User: The target is a transcriptional factor B3 family protein from Striga asiatica.

Target sequence: MPIFRDVKTYLYRYFLMANTFDPFVTIITDARSPTLVLPESIYHQYTNHVTINCTIVTREHRTYEVWLVKVVDRLQFDDGWEYFVRAEDIRGGYILFFERQSLYEFVVKVFTCNFVERPPQYRFFVEMKKTHVERARLAIPMSFWREHIEDQIHDTSRAILMCKGRRYNVPIIQGHGKALMEHGDCREFMDRSGIVEDSTCVFTLIGYECVVFKVKLLDA

Starting minibinder: MKKVKLLAFIFKYDEEKNERFLELVYKEGGKYKSAIKSFPASKDEEKNLDKALDIIRDFLKEKNQ

Here is the predicted structure of the unmutated complex.
């Protein structure tokens, strides 16, 4: 079973070091499951509360609220788990390595089905408002722009949006502390992708020479 | 079918017994199950990890025949 070749280094490092909490490994067999069952042997570390609010933190410091639930003799991630899986594009066959920084904070490392740690994923979320959809206009968060785009990508005048098998070319307009995606194919992007008020979209930066986003709708 | 799917594992150290414990979380016949395997800890952690991985392999082989 060769599934642990790259994970072995992490297992060795954490199992004898002075850690308050033992790390654990999960294998994603069904990416559509609303829950994730955790090892029973950590069950006793949690209080008698029915549910516990926890945070999953990625390598890139994205955080996800998740609810930990005691079900009879099982401990599982419940509410928030499916959202995390969808937002982080976790797929069947993936392996997740969990380190606990506290009882309530879980740092995750993601390994793909080829047993290699997934490279850093730079993402931001947009909860679409009526004005986004009506005006076919949305901003790139300025912290994301400054960290990953402004000085890292050669051509920042346009973005290519890839959604549901289609490509859309939209200008990026900079001004007054904003980077706006507006005009060009932006109307077509909204319409053909089925984006409506209250849609939540995740934008993942995949371009090196120009701005390219893979776009995924989480709610619709 | 009786196919077993491994879902999770945790690898712990019991300082009192100087033993390594491996919990395997798996699904069999639509039900979630857990199995505990233990062995005396070597000071060579690479050996402990290799043994844990062998235990997982053998467990799945036995369950799936």
């Amino acid at each position: 079973m060769p599934i642990f070749r790259d994970v072995k280094t992490y297992l060795y490092r954490y199992f004898l070091m002075a850690n308050t909490f033992d790390p654990f490994v999960t294998i994603i067999t069904d990416a559509r499951s609303p829950t994730l069952v955790l090892p029973e042997s950590i069950y006793h570390q949690y209080t008698n509360h029915v549910t516990i609010n926890c945070t999953i933190v990625t390598r890139e410091h994205r955080t996800y609220e998740v609810w930990l639930v005691k079900v009879v003799d099982r401990l599982q991630f419940d509410d928030g788990w499916e959202y995390f899986v969808r937002a982080e594009d976790i797929r069947g066959g993936y392996i997740l390595f969990f380190e606990r920084q506290s009882l309530y904070e879980f740092v995750v490392k993601v390994f793909t089905c080829n047993f290699v740690e997934r490279p850093p994923q730079y993402r931001f979320f947009v909860e679409m408002k009526k004005t986004h959809v009506e005006r076919a206009r949305l901003a790139i968060p300025m912290s994301f722009w400054r960290e990953h785009i402004e000085d890292q990508i050669h051509d920042t005048s346009r973005a290519i949006l890839m959604c549901k098998g289609r490509r859309y070319n939209v200008p990026i307009i900079q001004g007054h502390g904003k980077a706006l995606m507006e005009h060009g194919d932006c109307r077509e992007f909204m319409d053909r992708s089925g984006i409506v008020e209250d849609s939540t979209c995740v934008f993942t930066l995949i371009g090196y020479e120009c701005v390219v986003f893979k776009v995924k709708l989480l709610d619709a | 079918m009786k196919k077993v799917k491994l879902l999770a594992f945790i690898f712990k150290y019991d300082e009192e017994k100087n033993e390594r414990f491996l919990e395997l979380v798996y699904k069999e016949g639509g039900k979630y199950k857990s199995a505990i395997k233990s062995f005396p800890a070597s000071k060579d952690e690479e050996k402990n990890l290799d043994k844990a991985l062998d235990i997982i392999r053998d467990f799945l082989k036995e369950k799936n025949q």

All structures and binding changes here are computer predictions, not laboratory measurements.

What does the binder replacement F11D do?

Advisor: It ranks far worse than the start. Binder Phe11, on the first strand, lies against target Phe15, and with aspartate there the complex is no longer reliably modelled. A small, charged group is probably a poor partner for that aromatic ring.

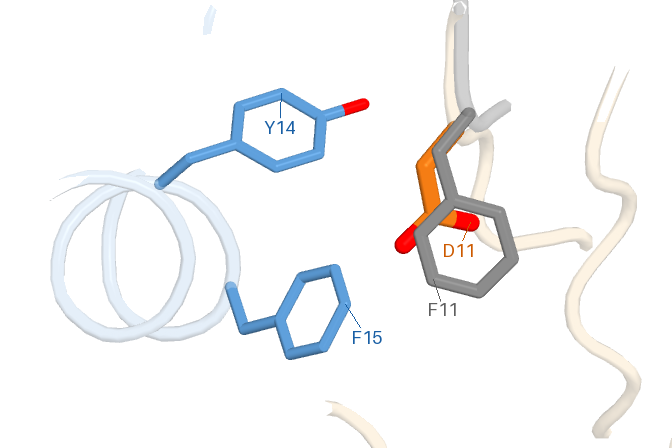
F11D beside target Tyr14 and Phe15, with the old side chain gray, the new one orange and target residues blue. Throughout, dashed lines are the polar contacts of just the one model drawn; only those that persist from model to model count as bonds in the text.

User: What about V25Q+Y32D?

Advisor: Predicted binding is greatly reduced. Binder Val25, on the second strand, touches target Pro39, while binder Tyr32, on the third, rests against target Val37 and Arg74. The variant has no dependable placement. Both replacements give up nonpolar surface, a plausible cause, though their effects cannot be separated.

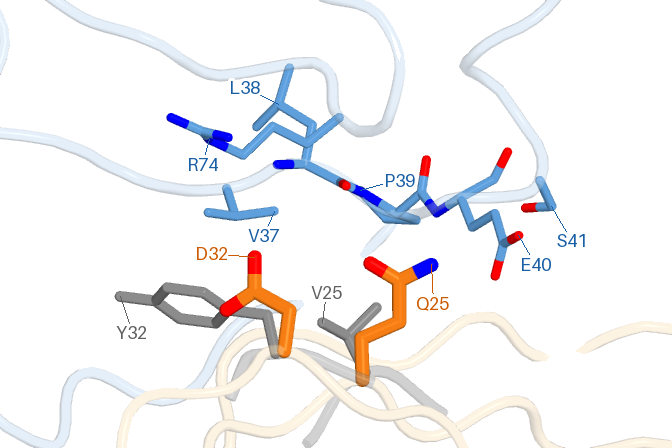
V25Q+Y32D near target Val37, Pro39 and Arg74.

User: How does L6V+F9W+Y13V fare?

Advisor: This first-strand trio is computed to be strongly unfavorable. Binder Leu6 meets target Ile27, and binder Tyr13 only grazes target Phe15. Binder Phe9 sits among target Phe4, Leu11 and Val25, forming a backbone hydrogen bond with the last. Tryptophan may crowd that site and valine may fall short of Ile27, but the new structure is too uncertain to tell.

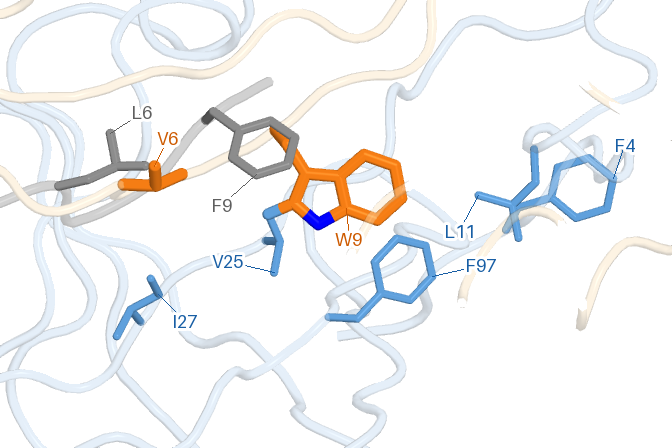
L6V+F9W with target Phe4, Leu11, Val25 and Ile27.

User: And L7I+F9L?

Advisor: It ranks far worse, with no trustworthy docking. Binder Leu7 pairs its backbone with target Ile27 and touches target Thr29. Isoleucine branches closer to the backbone and might fit awkwardly, while leucine may underfill the space that binder Phe9 occupies.

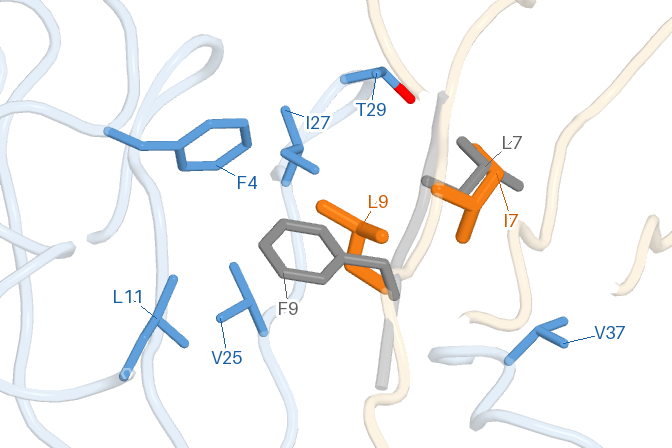
L7I+F9L laid onto the earlier design's pose, near target Phe4, Val25, Ile27 and Thr29.

User: What happens with F11L+E23R+R57Y?

Advisor: The combination is predicted to be very harmful, leaving the binder's position unresolved. Binder Glu23, on the second strand, hydrogen-bonds to the backbones of target Glu40 and Ser41 and to the Ser41 side chain. Arginine would relieve the like-charge pairing with Glu40, but probably cannot reproduce those bonds. The trial also removes the binder ring facing target Phe15 and changes the binder helix's Arg57, which just brushes target Met1, so the cause stays open.

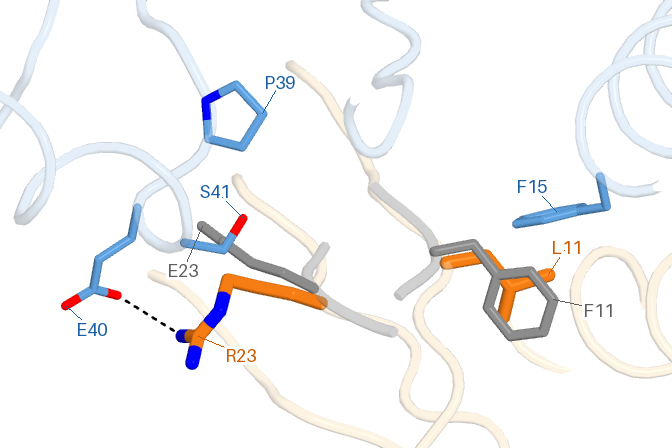
F11L+E23R with target Phe15, Pro39, Glu40 and Ser41.

User: What about E45P+L53Q?

Advisor: It ranks better and becomes the running best. Both positions are in the binder's helix. Pro45 keeps Glu45's contacts with target Tyr12 and Leu16 and adds target Phe15, a nonpolar patch that plausibly prefers a ring to a charge. Gln53 touches target Phe4 as Leu53 does, but also reaches target Pro2 and hydrogen-bonds to the backbone of target Ile3. More of the helix meets Phe15, although the salt bridge from binder Asp50 to target Lys8 is among the contacts lost.

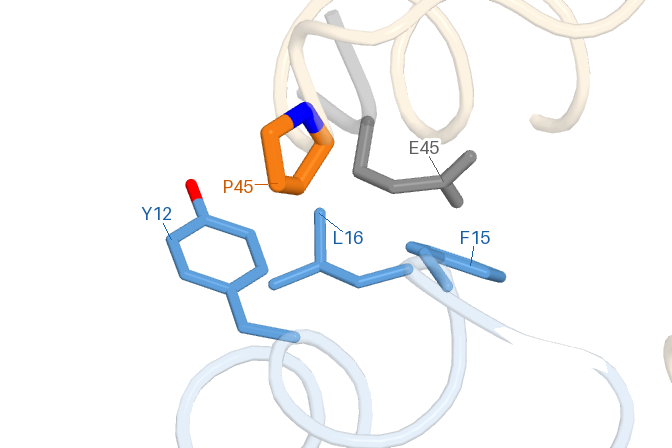
E45P beside target Tyr12, Phe15 and Leu16.

User: On that design, what does L6G+K12T do?

Advisor: Predicted binding is sharply reduced, and no clear arrangement emerges. Glycine removes the binder side chain resting on target Ile27 and tends to destabilize strands. Binder Lys12 hydrogen-bonds to the backbone of target Ser41, which the shorter threonine may not reach.

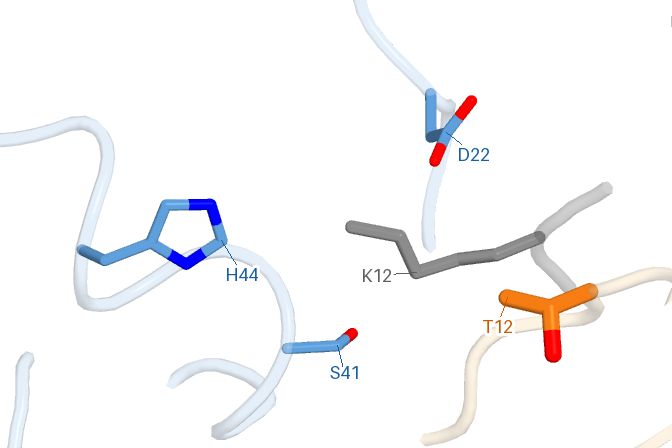
K12T near target Asp22, Ser41 and His44.

User: And K5F+Y13H+R20K?

Advisor: This ranks far worse than the running best. Binder Lys5 touches target Thr29, binder Tyr13 has no consistent partner, and binder Arg20, on the second strand, lies against target Phe15 and hydrogen-bonds to its backbone. Lysine may imitate arginine poorly there, but there is no reliable structure to confirm it.

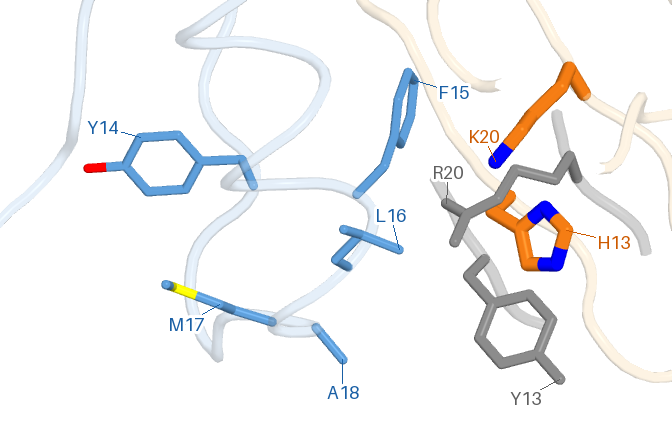
Y13H+R20K alongside target residues Tyr14 to Ala18.

User: How does L7I+P45S+A52D compare?

Advisor: It is computed to be highly unfavorable, and the binding geometry becomes uncertain. Binder Ala52, in the helix, faces target Phe4, where a charge is likely unwelcome. Serine also offers the patch around target Leu16 less nonpolar surface than proline, and isoleucine alters the strand beside target Ile27. Any of these could contribute.

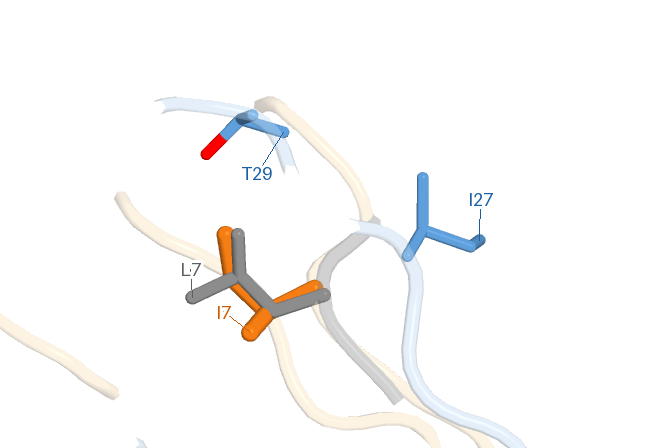
L7I laid onto the earlier design's pose, beside target Ile27 and Thr29.

User: What comes of R20K+P45Q+Q53E?

Advisor: It ranks far worse, without a credible complex. The binder gives up both Arg20 and Pro45, which contact target Phe15, and gains a negative charge where Gln53 meets target Pro2 and Phe4. Those nonpolar surroundings may suit the new side chains poorly.

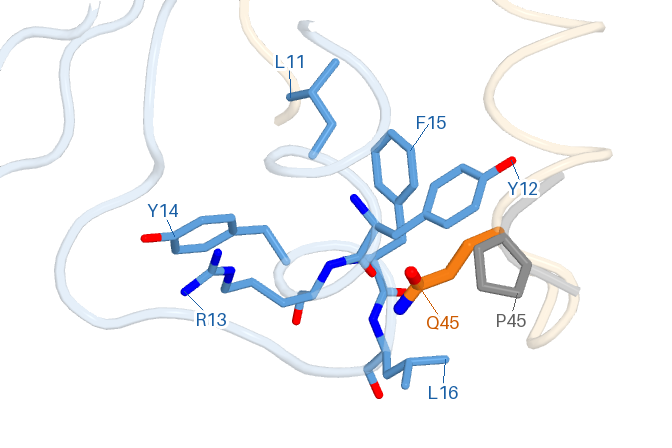
P45Q laid onto the earlier design's pose, near target Tyr12, Phe15 and Leu16.

User: What about P45E alone?

Advisor: Predicted binding is reduced, so Pro45 stays. The restored glutamate touches target Leu16 but misses Tyr12 and Phe15, and binder Arg20 also lets go of Phe15. The salt bridge to target Lys8 returns, apparently without compensating. This trial isolates a benefit from proline in this design.

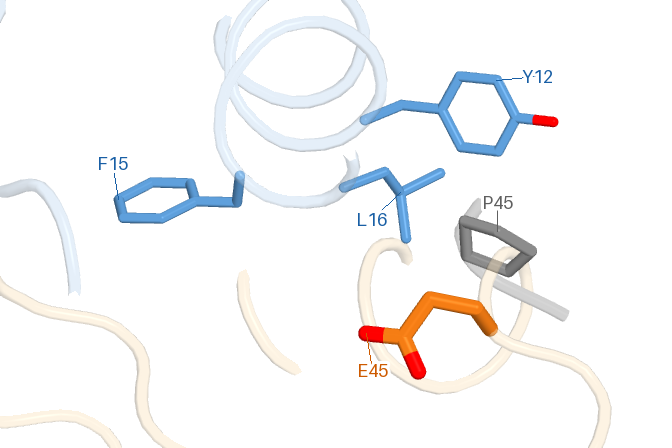
P45E with target Tyr12, Phe15 and Leu16.

User: And F11Y?

Advisor: It is predicted to be very harmful, with no settled placement. In the running best, binder Phe11 nestles among target Phe4, Leu11 and Phe15. Tyrosine adds only a hydroxyl, which suggests that this hydrophobic site resists polar groups, as F11D also implies.

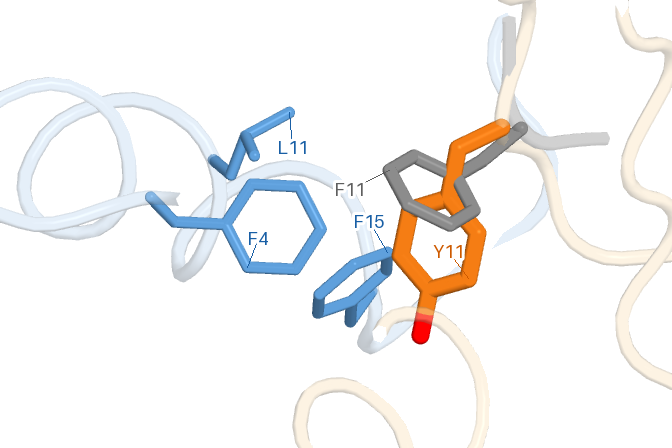
F11Y laid onto the earlier design's pose, among target Phe4, Leu11 and Phe15.

User: What does K5I do?

Advisor: Predicted binding is improved, and Ile5 joins the running best. Both side chains touch target Thr29 from the binder's first strand, so the contacts do not explain the gain. Isoleucine's preference for strands may help.

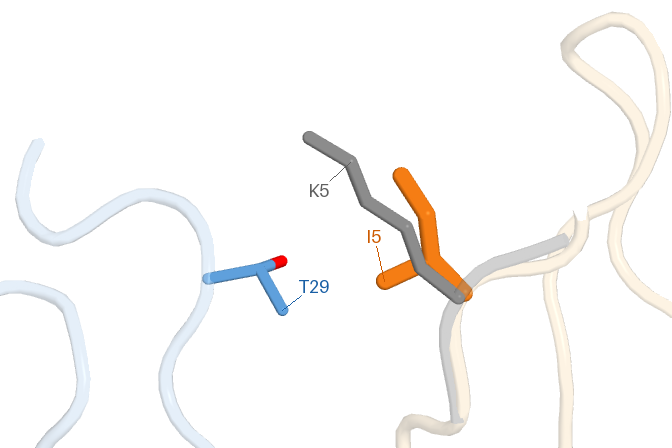
K5I beside target Thr29.

User: How about L7I+I56L?

Advisor: The pair ranks far worse. Binder Ile7 keeps the backbone bond to target Ile27 but loses Leu7's contact with target Thr29. In the binder's helix, Leu56 retains target Ile3 and adds target Phe4. Elsewhere, binder Phe11 trades target Phe4 for Tyr14, and binder Ser34 leaves target Glu40. The interface seems to shift, though neither replacement can be singled out.

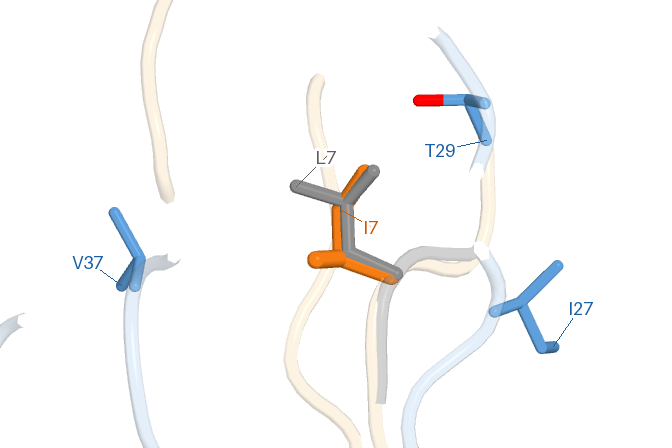
L7I with target Ile27, Thr29 and Val37.

User: And F11L+Y13R+Q53L?

Advisor: This is computed to be favorable and becomes the running best. Binder Leu11 keeps target Phe15 but loses target Phe4 and Leu11. Binder Arg13 only skims target Phe15 and Asp22, where tyrosine has no regular contact. Binder Leu53, the starting residue, keeps target Phe4 and adds target Lys8. The credit cannot be divided, but leucine at position 11 is tolerated here, despite the outcome of F11L+E23R+R57Y.

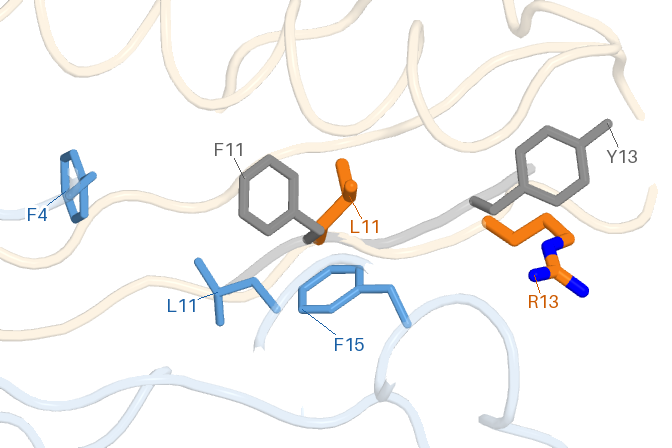
F11L+Y13R near target Phe4, Leu11 and Phe15.

User: Which design is best overall?

Advisor: That one, which differs from the start by K5I+F11L+Y13R+E45P. It ranks far better than the start, and its interface is confidently predicted.

Final sequence: MKKVILLAFILKRDEEKNERFLELVYKEGGKYKSAIKSFPASKDPEKNLDKALDIIRDFLKEKNQ

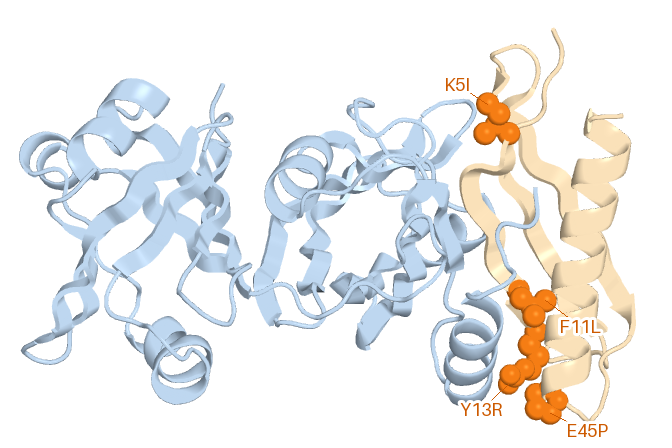
The whole final complex, with the target pale blue, the binder pale orange and side chains that differ from the start as orange spheres.

User: What does this target want from a binder?

Advisor: The predictions favor a hydrophobic first strand, with binder Leu7 and Phe9 pairing with the backbone of target Ile27 and Val25, and binder Leu6, Ala8 and Ile10 packing alongside. Single replacements support isoleucine at binder position 5, a nonpolar side chain at 11 facing target Phe15, and proline at 45 beside target Leu16.

The best design also keeps binder Glu23 hydrogen-bonded to target Glu40 and Ser41, binder Val25 and Tyr32 against target Pro39 and Val37, and binder Leu49 and Leu53 against target Tyr12 and Phe4.

The clearest thing to avoid is aspartate or tyrosine at binder position 11. With less certainty, because the replacements come in groups, the predictions also disfavor isoleucine at 7, resizing Phe9, shrinking Leu6, reversing the charge of Glu23, and putting polar side chains in place of Val25 or Ala52.